Target, phosphoribosyl-AMP cyclohydrolase: MIDLDTLKYENGLILAVVQDQKSREVLMCAYMNREALEKTVKTGIAHFWSRSRKQLWKKGETSGHLQKVKEIRIDCDMDSVLLLVEQVGGACHMGYRSCFYRNLKGEVVGEKVFEPKDVY

Starting nanobody binder, numbered sequentially: DVQLVESGGGLVQAGGSLRLSCAASGFTLSEYNMYWGRQAPGKGREWVSGIYALFDATAYASSVKGRFTISRDNAKNTLYLQMNNLKPEDTALYYCVKELRPGGYYYYDPEDNVYWGQGTQVTVSS

Folding the sequences together gives this model.
Amino acid sequence: MIDLDTLKYENGLILAVVQDQKSREVLMCAYMNREALEKTVKTGIAHFWSRSRKQLWKKGETSGHLQKVKEIRIDCDMDSVLLLVEQVGGACHMGYRSCFYRNLKGEVVGEKVFEPKDVY
Amino acid sequence: DVQLVESGGGLVQAGGSLRLSCAASGFTLSEYNMYWGRQAPGKGREWVSGIYALFDATAYASSVKGRFTISRDNAKNTLYLQMNNLKPEDTALYYCVKELRPGGYYYYDPEDNVYWGQGTQVTVSS
Repeated sequence: MIDLDTLKYENGLILAVVQDQKSREVLMCAYMNREALEKTVKTGIAHFWSRSRKQLWKKGETSGHLQKVKEIRIDCDMDSVLLLVEQVGGACHMGYRSCFYRNLKGEVVGEKVFEPKDVY
Repeated sequence: DVQLVESGGGLVQAGGSLRLSCAASGFTLSEYNMYWGRQAPGKGREWVSGIYALFDATAYASSVKGRFTISRDNAKNTLYLQMNNLKPEDTALYYCVKELRPGGYYYYDPEDNVYWGQGTQVTVSS
């Protein structure tokens, strides 16, 4: 049983890596503050902290593309978490399954799974 | 019928320890988010600690972090709060708190739908 208050937050934040629990695809990375992690654990739905908007956000709240968290793993230094999720729709607001949809050459290598205009 | 029966409170000297128990009946305790809350004289209710059903995670108010430990025994359907290094500021009526719905995937936080026990008094003398 893990105590959420023993994790190593840096400036109130911990890095979350989000991975599809079935395909093992990395879907996104985002930051959580203590409140975001607690709401994630309480509701089973991924919540993050937006550094740019300085606010909590529930992943998929607008789109319905929720991330249902099936397992939470903690890295060896206790300063990041891995969220193994069931991803509804796509993780990327641009319509891709994963936010990591481009390579360094700028080529689209990710699967597009919805049109943003149909959701947003 | 849902029942929460708190026990283990009492008078204790500062620096001492107490273990609170909350015997639950009418539901399977491990399926619900469960909390300990307290109310000091003349003050509002304060969340103290929680145990979350989906991931068996625990969390604590900053005022009790490192001194209190929440746990449960699923075979006995009982929630515990081990309180160590007690301070006069910990004097309060302590409540076992149950969310009305089982732990699960909720679009909105069901924060206002809880069931409270009757409480057990903890008094810490200096």

All structures and binding effects here are computed estimates that await experimental confirmation.

## Round 1

The binder's Ala59 grazes target Asp5 and Arg34. Its Tyr105 rests against target Gly44, Ile45, Lys68 and Val69, hydrogen-bonding to the Val69 backbone. Does alanine 59 to tyrosine with tyrosine 105 to leucine improve recognition?

Prediction: No, recognition worsens greatly. No reliable pose emerges, and the starting design remains the parent. Leucine cannot make tyrosine's side-chain hydrogen bond, but either substitution could be responsible.

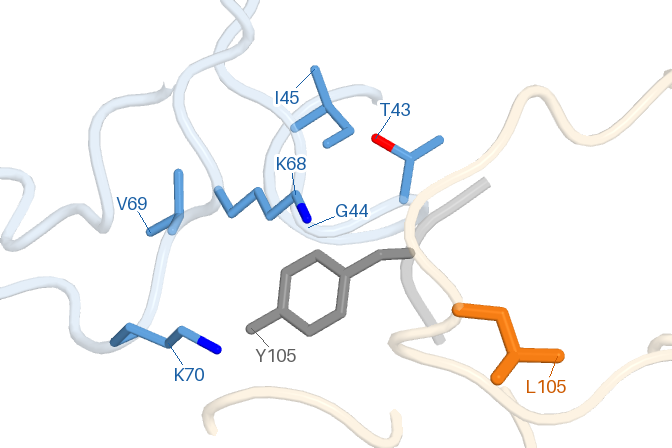
Tyrosine 105 to leucine near target Gly44, Lys68 and Val69, with the old side chain gray, the new orange and target residues blue. Dashes in these pictures mark polar contacts in a single prediction; only those that persist from model to model count as bonds in the text.

## Round 2

Thr58, in the binder's CDR2, touches target Met1 and pairs backbone to backbone with Ile2 and Leu4. Is threonine 58 to asparagine positive, negative or null for affinity?

Prediction: Negative, most likely, so the parent stays. The pose is uncertain, but threonine's branched side chain may support the extended backbone that pairing needs.

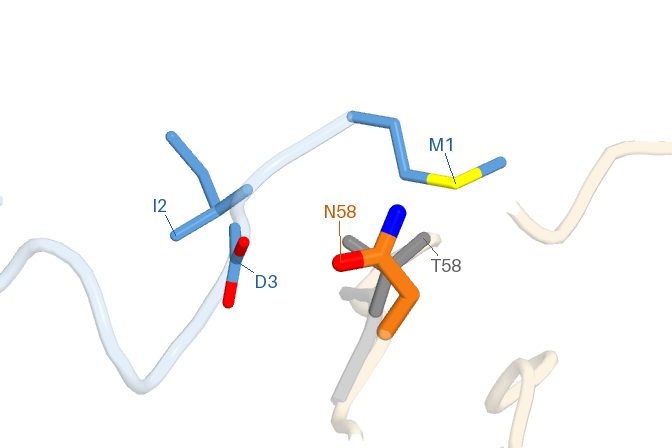
Threonine 58 to asparagine beside target Met1, Ile2 and Asp3.

## Round 3

The binder's Tyr52 hydrogen-bonds to target Glu38 and lies against Glu38, Val41 and Lys42. Its Tyr105 bonds to target Val69. Tyrosine 52 to serine with tyrosine 105 to histidine: keep or toss?

Prediction: Toss; modelled binding worsens sharply, with no dependable pose. Both replacements are shorter and may fail to reach the tyrosines' partners.

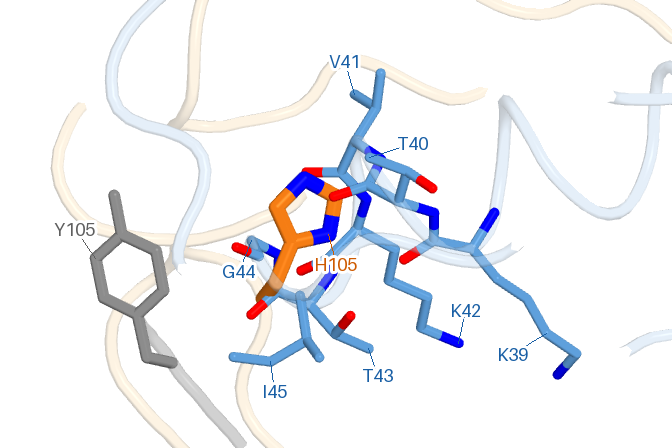
Tyrosine 105 to histidine, overlaid on the parent's pose, near target Thr43, Gly44 and Ile45.

## Round 4

The binder's Tyr107 touches target Leu66 and bonds through its backbone to Lys58, while its Tyr52 covers the target helix at Glu38. Does binding survive tyrosine 52 to lysine with tyrosine 107 to isoleucine intact?

Prediction: No, it is expected to weaken greatly, and both are dropped. The variant cannot be placed reliably. Losing the ring at 52 may matter, though neither substitution is isolated.

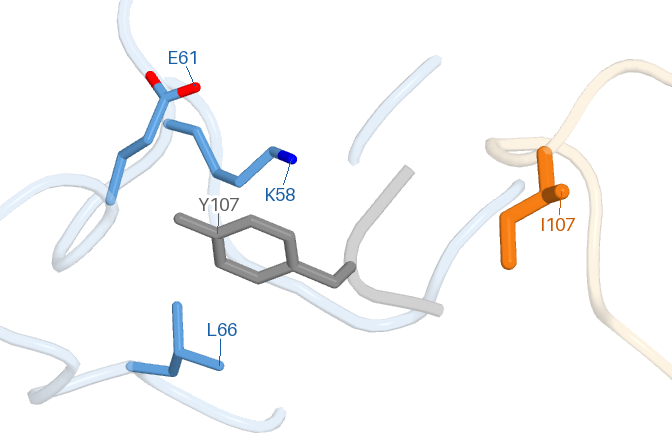
Tyrosine 107 to isoleucine, overlaid on the parent's pose, near target Lys58, Glu61 and Leu66.

## Round 5

Gly104, in the binder's CDR3, brushes target Lys42, Thr43 and Gly44. What happens to binding with glycine 104 to aspartate?

Prediction: It likely goes down, so glycine stays. No convincing pose forms, perhaps because the loop needs glycine's flexibility here.

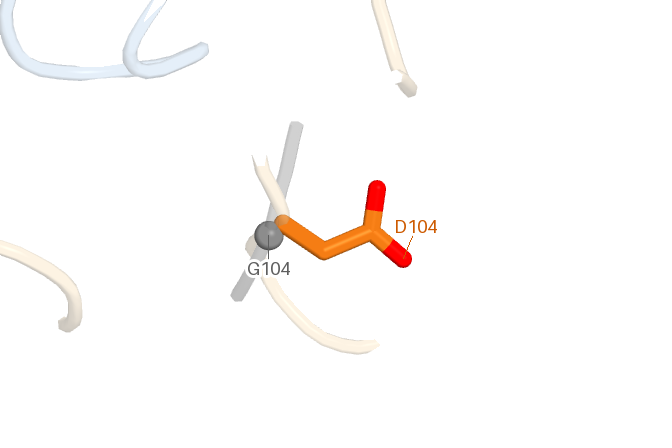
Glycine 104 to aspartate, with no target residue close enough to draw.

## Round 6

The binder's Tyr106 pairs backbones with target Thr43, and its Tyr107 meets target Lys58 and Leu66. How does tyrosine 106 to arginine with tyrosine 107 to glutamate affect complex formation?

Prediction: Complex formation is predicted to be favoured, and this variant becomes the parent. Those contacts persist, suggesting that neither ring is essential. Arg106 also leans on target Thr43, despite sitting near the like charge of target Lys42. That packing may help, but the gain belongs to the pair.

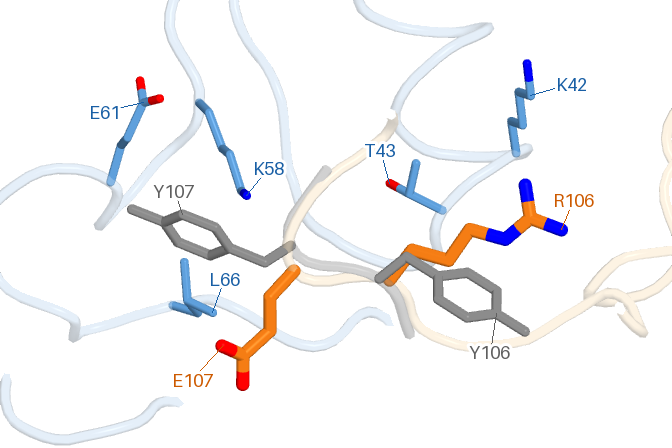
Tyrosine 106 to arginine and tyrosine 107 to glutamate near target Lys42, Thr43, Lys58 and Leu66.

## Round 7

Asn33, in the binder's CDR1, grazes target Lys42. The binder's Phe55 nestles against target Val41, Val69 and Ile72. Does asparagine 33 to tyrosine with phenylalanine 55 to tyrosine improve recognition?

Prediction: No, recognition worsens greatly, leaving no credible pose, and the parent stands. A hydroxyl may suit that hydrophobic patch poorly, or a ring at 33 may crowd the interface.

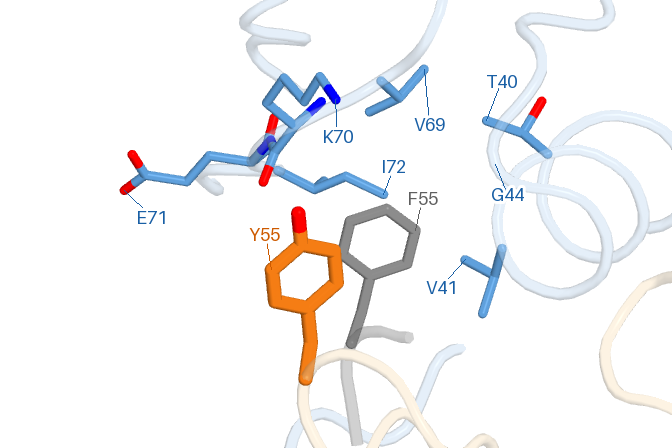
Phenylalanine 55 to tyrosine, overlaid on the parent's pose, near target Val41, Val69 and Ile72.

## Round 8

The binder's Asn33 and Tyr52 both meet target Lys42, and the tyrosine bonds to target Glu38. Is asparagine 33 to aspartate with tyrosine 52 to valine positive, negative or null for affinity?

Prediction: Strongly negative, most likely, so neither is kept. The pose is unresolved. Another large loss involving Tyr52 suggests that its ring and hydroxyl matter, although each came with a second substitution.

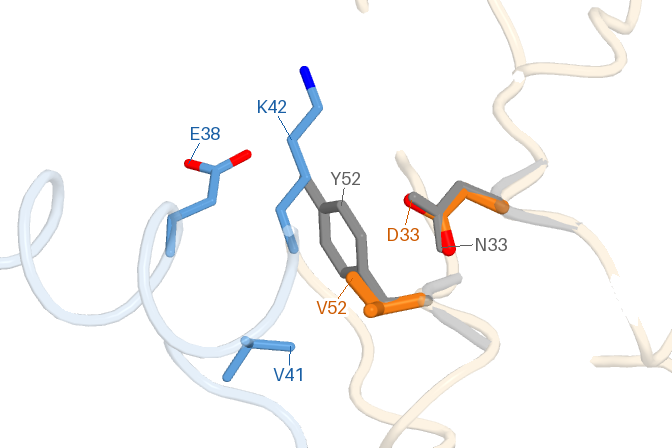
Tyrosine 52 to valine and asparagine 33 to aspartate, overlaid on the parent's pose, near target Glu38, Val41 and Lys42.

## Round 9

The binder's Phe55 covers the hydrophobic patch around target Val41, and its Glu99 forms a salt bridge with target Lys42. Phenylalanine 55 to proline with glutamate 99 to leucine: keep or toss?

Prediction: Toss; computed binding is far worse, without a trustworthy pose. Lost aromatic packing, a distorted loop or the missing charge could each contribute.

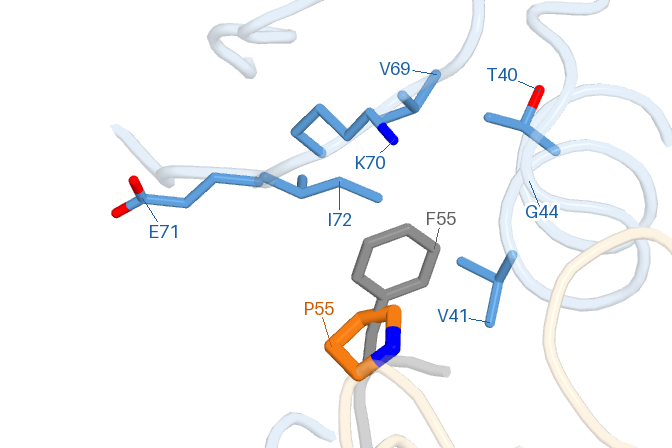
Phenylalanine 55 to proline, overlaid on the parent's pose, near target Val41, Val69 and Ile72.

## Round 10

The binder's Leu54 skims target Val41 through Gly44, while its Tyr105 touches target Gly44 and Lys68 and bonds to Val69. Does binding survive leucine 54 to phenylalanine with tyrosine 105 to tryptophan intact?

Prediction: No, it likely weakens severely, and the parent stays. Placement is unreliable. Either larger side chain may fit badly, and tryptophan lacks tyrosine's hydroxyl.

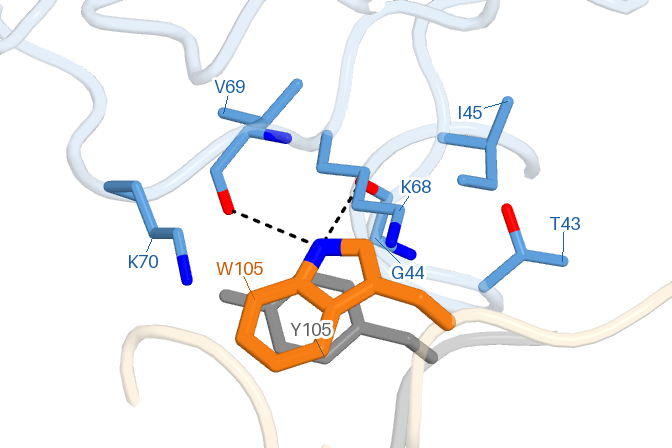
Tyrosine 105 to tryptophan near target Gly44, Lys68 and Val69.

## Round 11

The binder's Glu99 pairs with target Lys42, whereas its Asp112 has no lasting target contact. What happens to binding with glutamate 99 to lysine and aspartate 112 to glutamate?

Prediction: It likely falls steeply, and both are discarded. No clear pose emerges. Charge reversal beside target Lys42 is the more plausible cause.

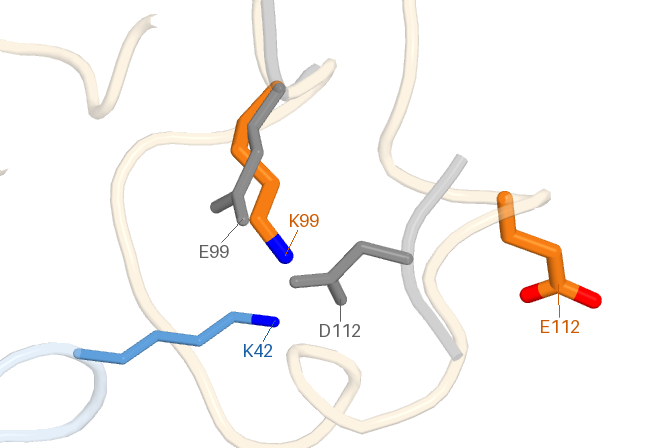
Glutamate 99 to lysine and aspartate 112 to glutamate, overlaid on the parent's pose, with target Lys42.

## Round 12

The binder's Ala59 lightly contacts target Leu4, Asp5 and Arg34. How does alanine 59 to tyrosine alone affect complex formation?

Prediction: Complex formation is predicted to be disfavoured, so alanine stays. Tyrosine only grazes target Arg34 and Glu38, and the binder's Tyr60 loses its backbone hydrogen bond to target Asp5. The bulk may displace the neighbouring backbone.

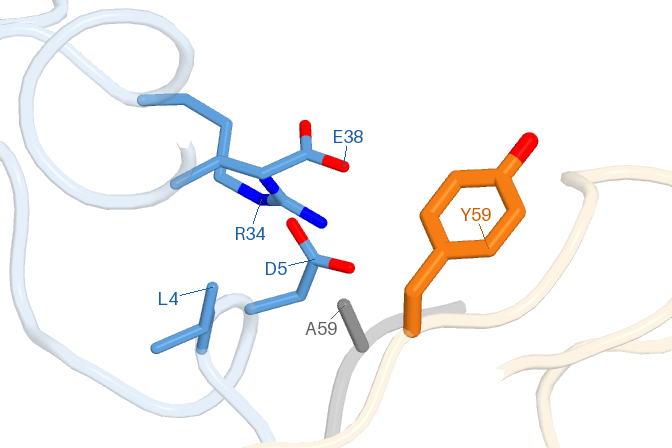
Alanine 59 to tyrosine near target Leu4, Asp5, Arg34 and Glu38.

## Round 13

The binder's Thr58 touches target Met1 and pairs with Ile2 and Leu4, its hydroxyl also bonding to the Ile2 backbone. The binder's Arg101 makes no persistent contact. Does threonine 58 to isoleucine with arginine 101 to glutamate improve recognition?

Prediction: Yes, recognition improves, giving a new parent. Ile58 loses the hydroxyl bond, keeps the backbone pairing and lies against target Asp3 as well as Met1. Glu101 stays out of contact. Isoleucine branches like threonine and may pack better, though the charge change at 101 could also help.

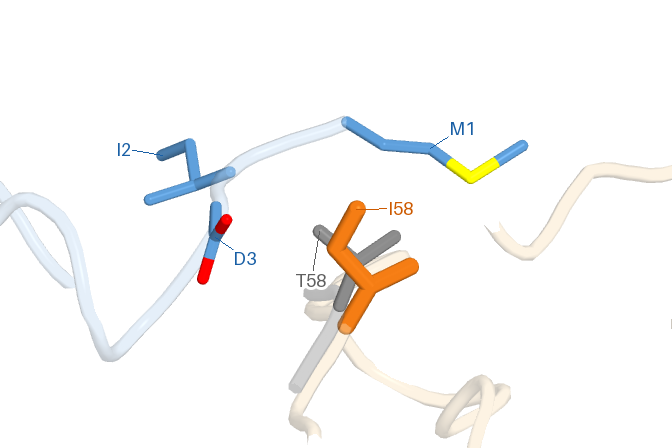
Threonine 58 to isoleucine beside target Met1, Ile2 and Asp3.

## Round 14

In this parent, Asn33 hydrogen-bonds to the backbone of target Lys42. Is asparagine 33 to proline positive, negative or null for affinity?

Prediction: Strongly negative, most likely, with no reliable pose, so asparagine stays. Proline cannot donate that hydrogen bond and may also distort CDR1.

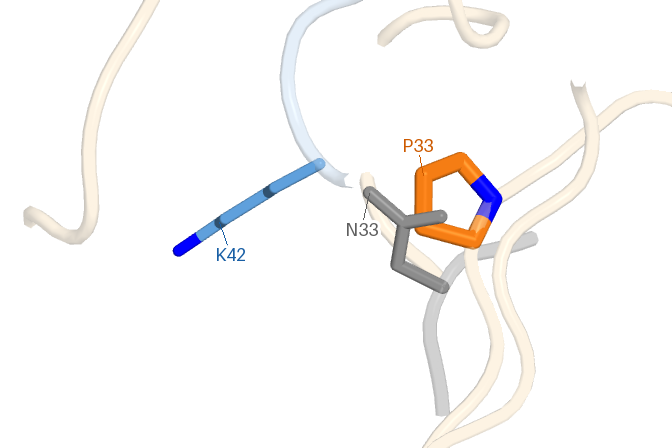
Asparagine 33 to proline beside target Lys42.

## Round 15

Gly103, in the binder's CDR3, has no consistent target contact. Glycine 103 to alanine: keep or toss?

Prediction: Keep; modelled binding improves, and this becomes the parent. Alanine makes no lasting contact either, so contacts do not explain the gain. It may stiffen the loop.

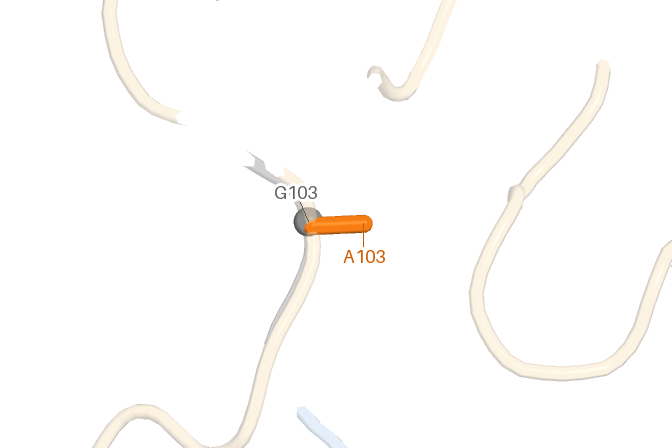
Glycine 103 to alanine, with no target residue near enough to show.

## Round 16

The binder's Leu54 brushes target Val41, Thr43 and Gly44, and its Glu111 grazes target Lys39 and Lys42. Does binding survive leucine 54 to lysine with glutamate 111 to aspartate intact?

Prediction: Yes, it is expected to stay about the same, and the parent is retained. Lys54 skims target Gly44 and Val69, and Asp111 forms a salt bridge with target Lys42. In the binder, Tyr105 gains a hydrogen bond to target Lys70 and Arg106 packs against target Thr43, but Asp109 loses packing against target Lys42. These changes may offset one another.

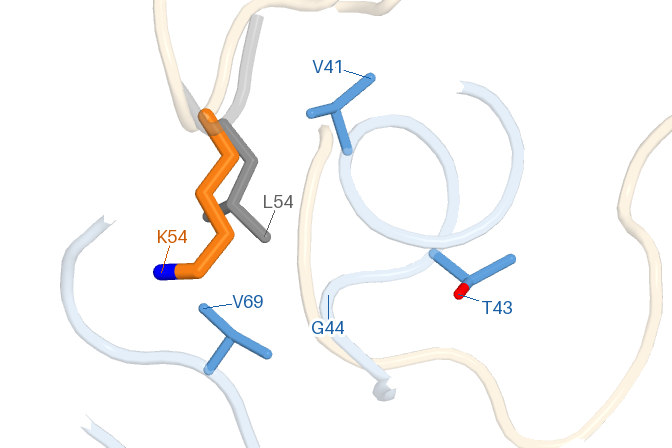
Leucine 54 to lysine near target Val41, Thr43, Gly44 and Val69.

## Round 17

The binder's Ala57 sits against target Leu4 and Val41, while its Leu54 makes only glancing contact around target Gly44. What happens to binding with leucine 54 to lysine and alanine 57 to valine?

Prediction: It likely stays put, and neither is adopted. Val57 keeps alanine's partners, Lys54 again skims target Gly44 and Val69, and the binder's Phe55 gains contact with target Glu71. Both positions appear to have some latitude.

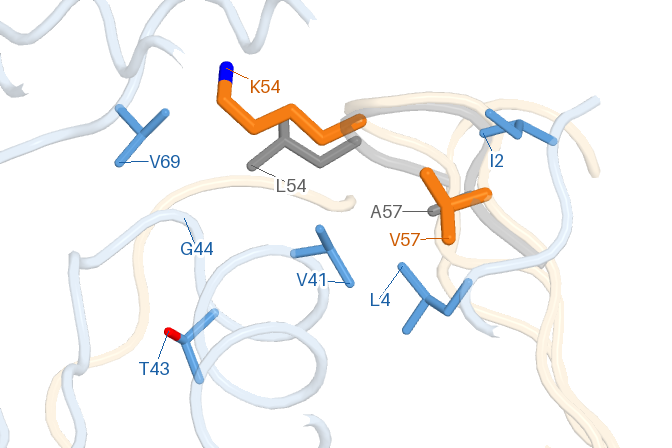
Alanine 57 to valine and leucine 54 to lysine near target Leu4, Val41, Gly44 and Val69.

## What the predictions favour

The best design comes from round 15: DVQLVESGGGLVQAGGSLRLSCAASGFTLSEYNMYWGRQAPGKGREWVSGIYALFDAIAYASSVKGRFTISRDNAKNTLYLQMNNLKPEDTALYYCVKELEPAGYREYDPEDNVYWGQGTQVTVSS

It carries threonine 58 to isoleucine, arginine 101 to glutamate, glycine 103 to alanine, tyrosine 106 to arginine and tyrosine 107 to glutamate. Its predicted binding is far better than the starting design's, with moderate confidence in the interface.

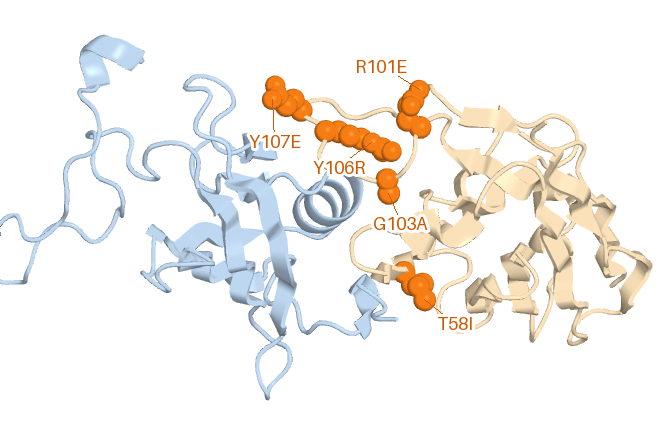
The final complex, with the target pale blue, the binder pale orange and substituted side chains as orange spheres.

The predictions favour a binder with Tyr52 against target Glu38, Val41 and Lys42, Phe55 on the target's hydrophobic Val41, Val69 and Ile72, and Tyr105 bonding to the target's Val69 backbone, although all three were changed only in pairs. Backbone hydrogen bonds anchor binder positions 58, 106 and 107, with isoleucine, arginine and glutamate the best combination tried.

Around target Lys39 and Lys42, the models favour a hydrogen-bond donor at binder position 33 and acidic side chains such as Asp109. The binder's Glu99 also seems worth keeping, though its salt bridge is absent from the final model. Small residues suit binder positions 59, 103 and 104. The predictions argue against proline at 33, asparagine at 58, tyrosine at 59, aspartate at 104 and, less directly, positive charge at 99.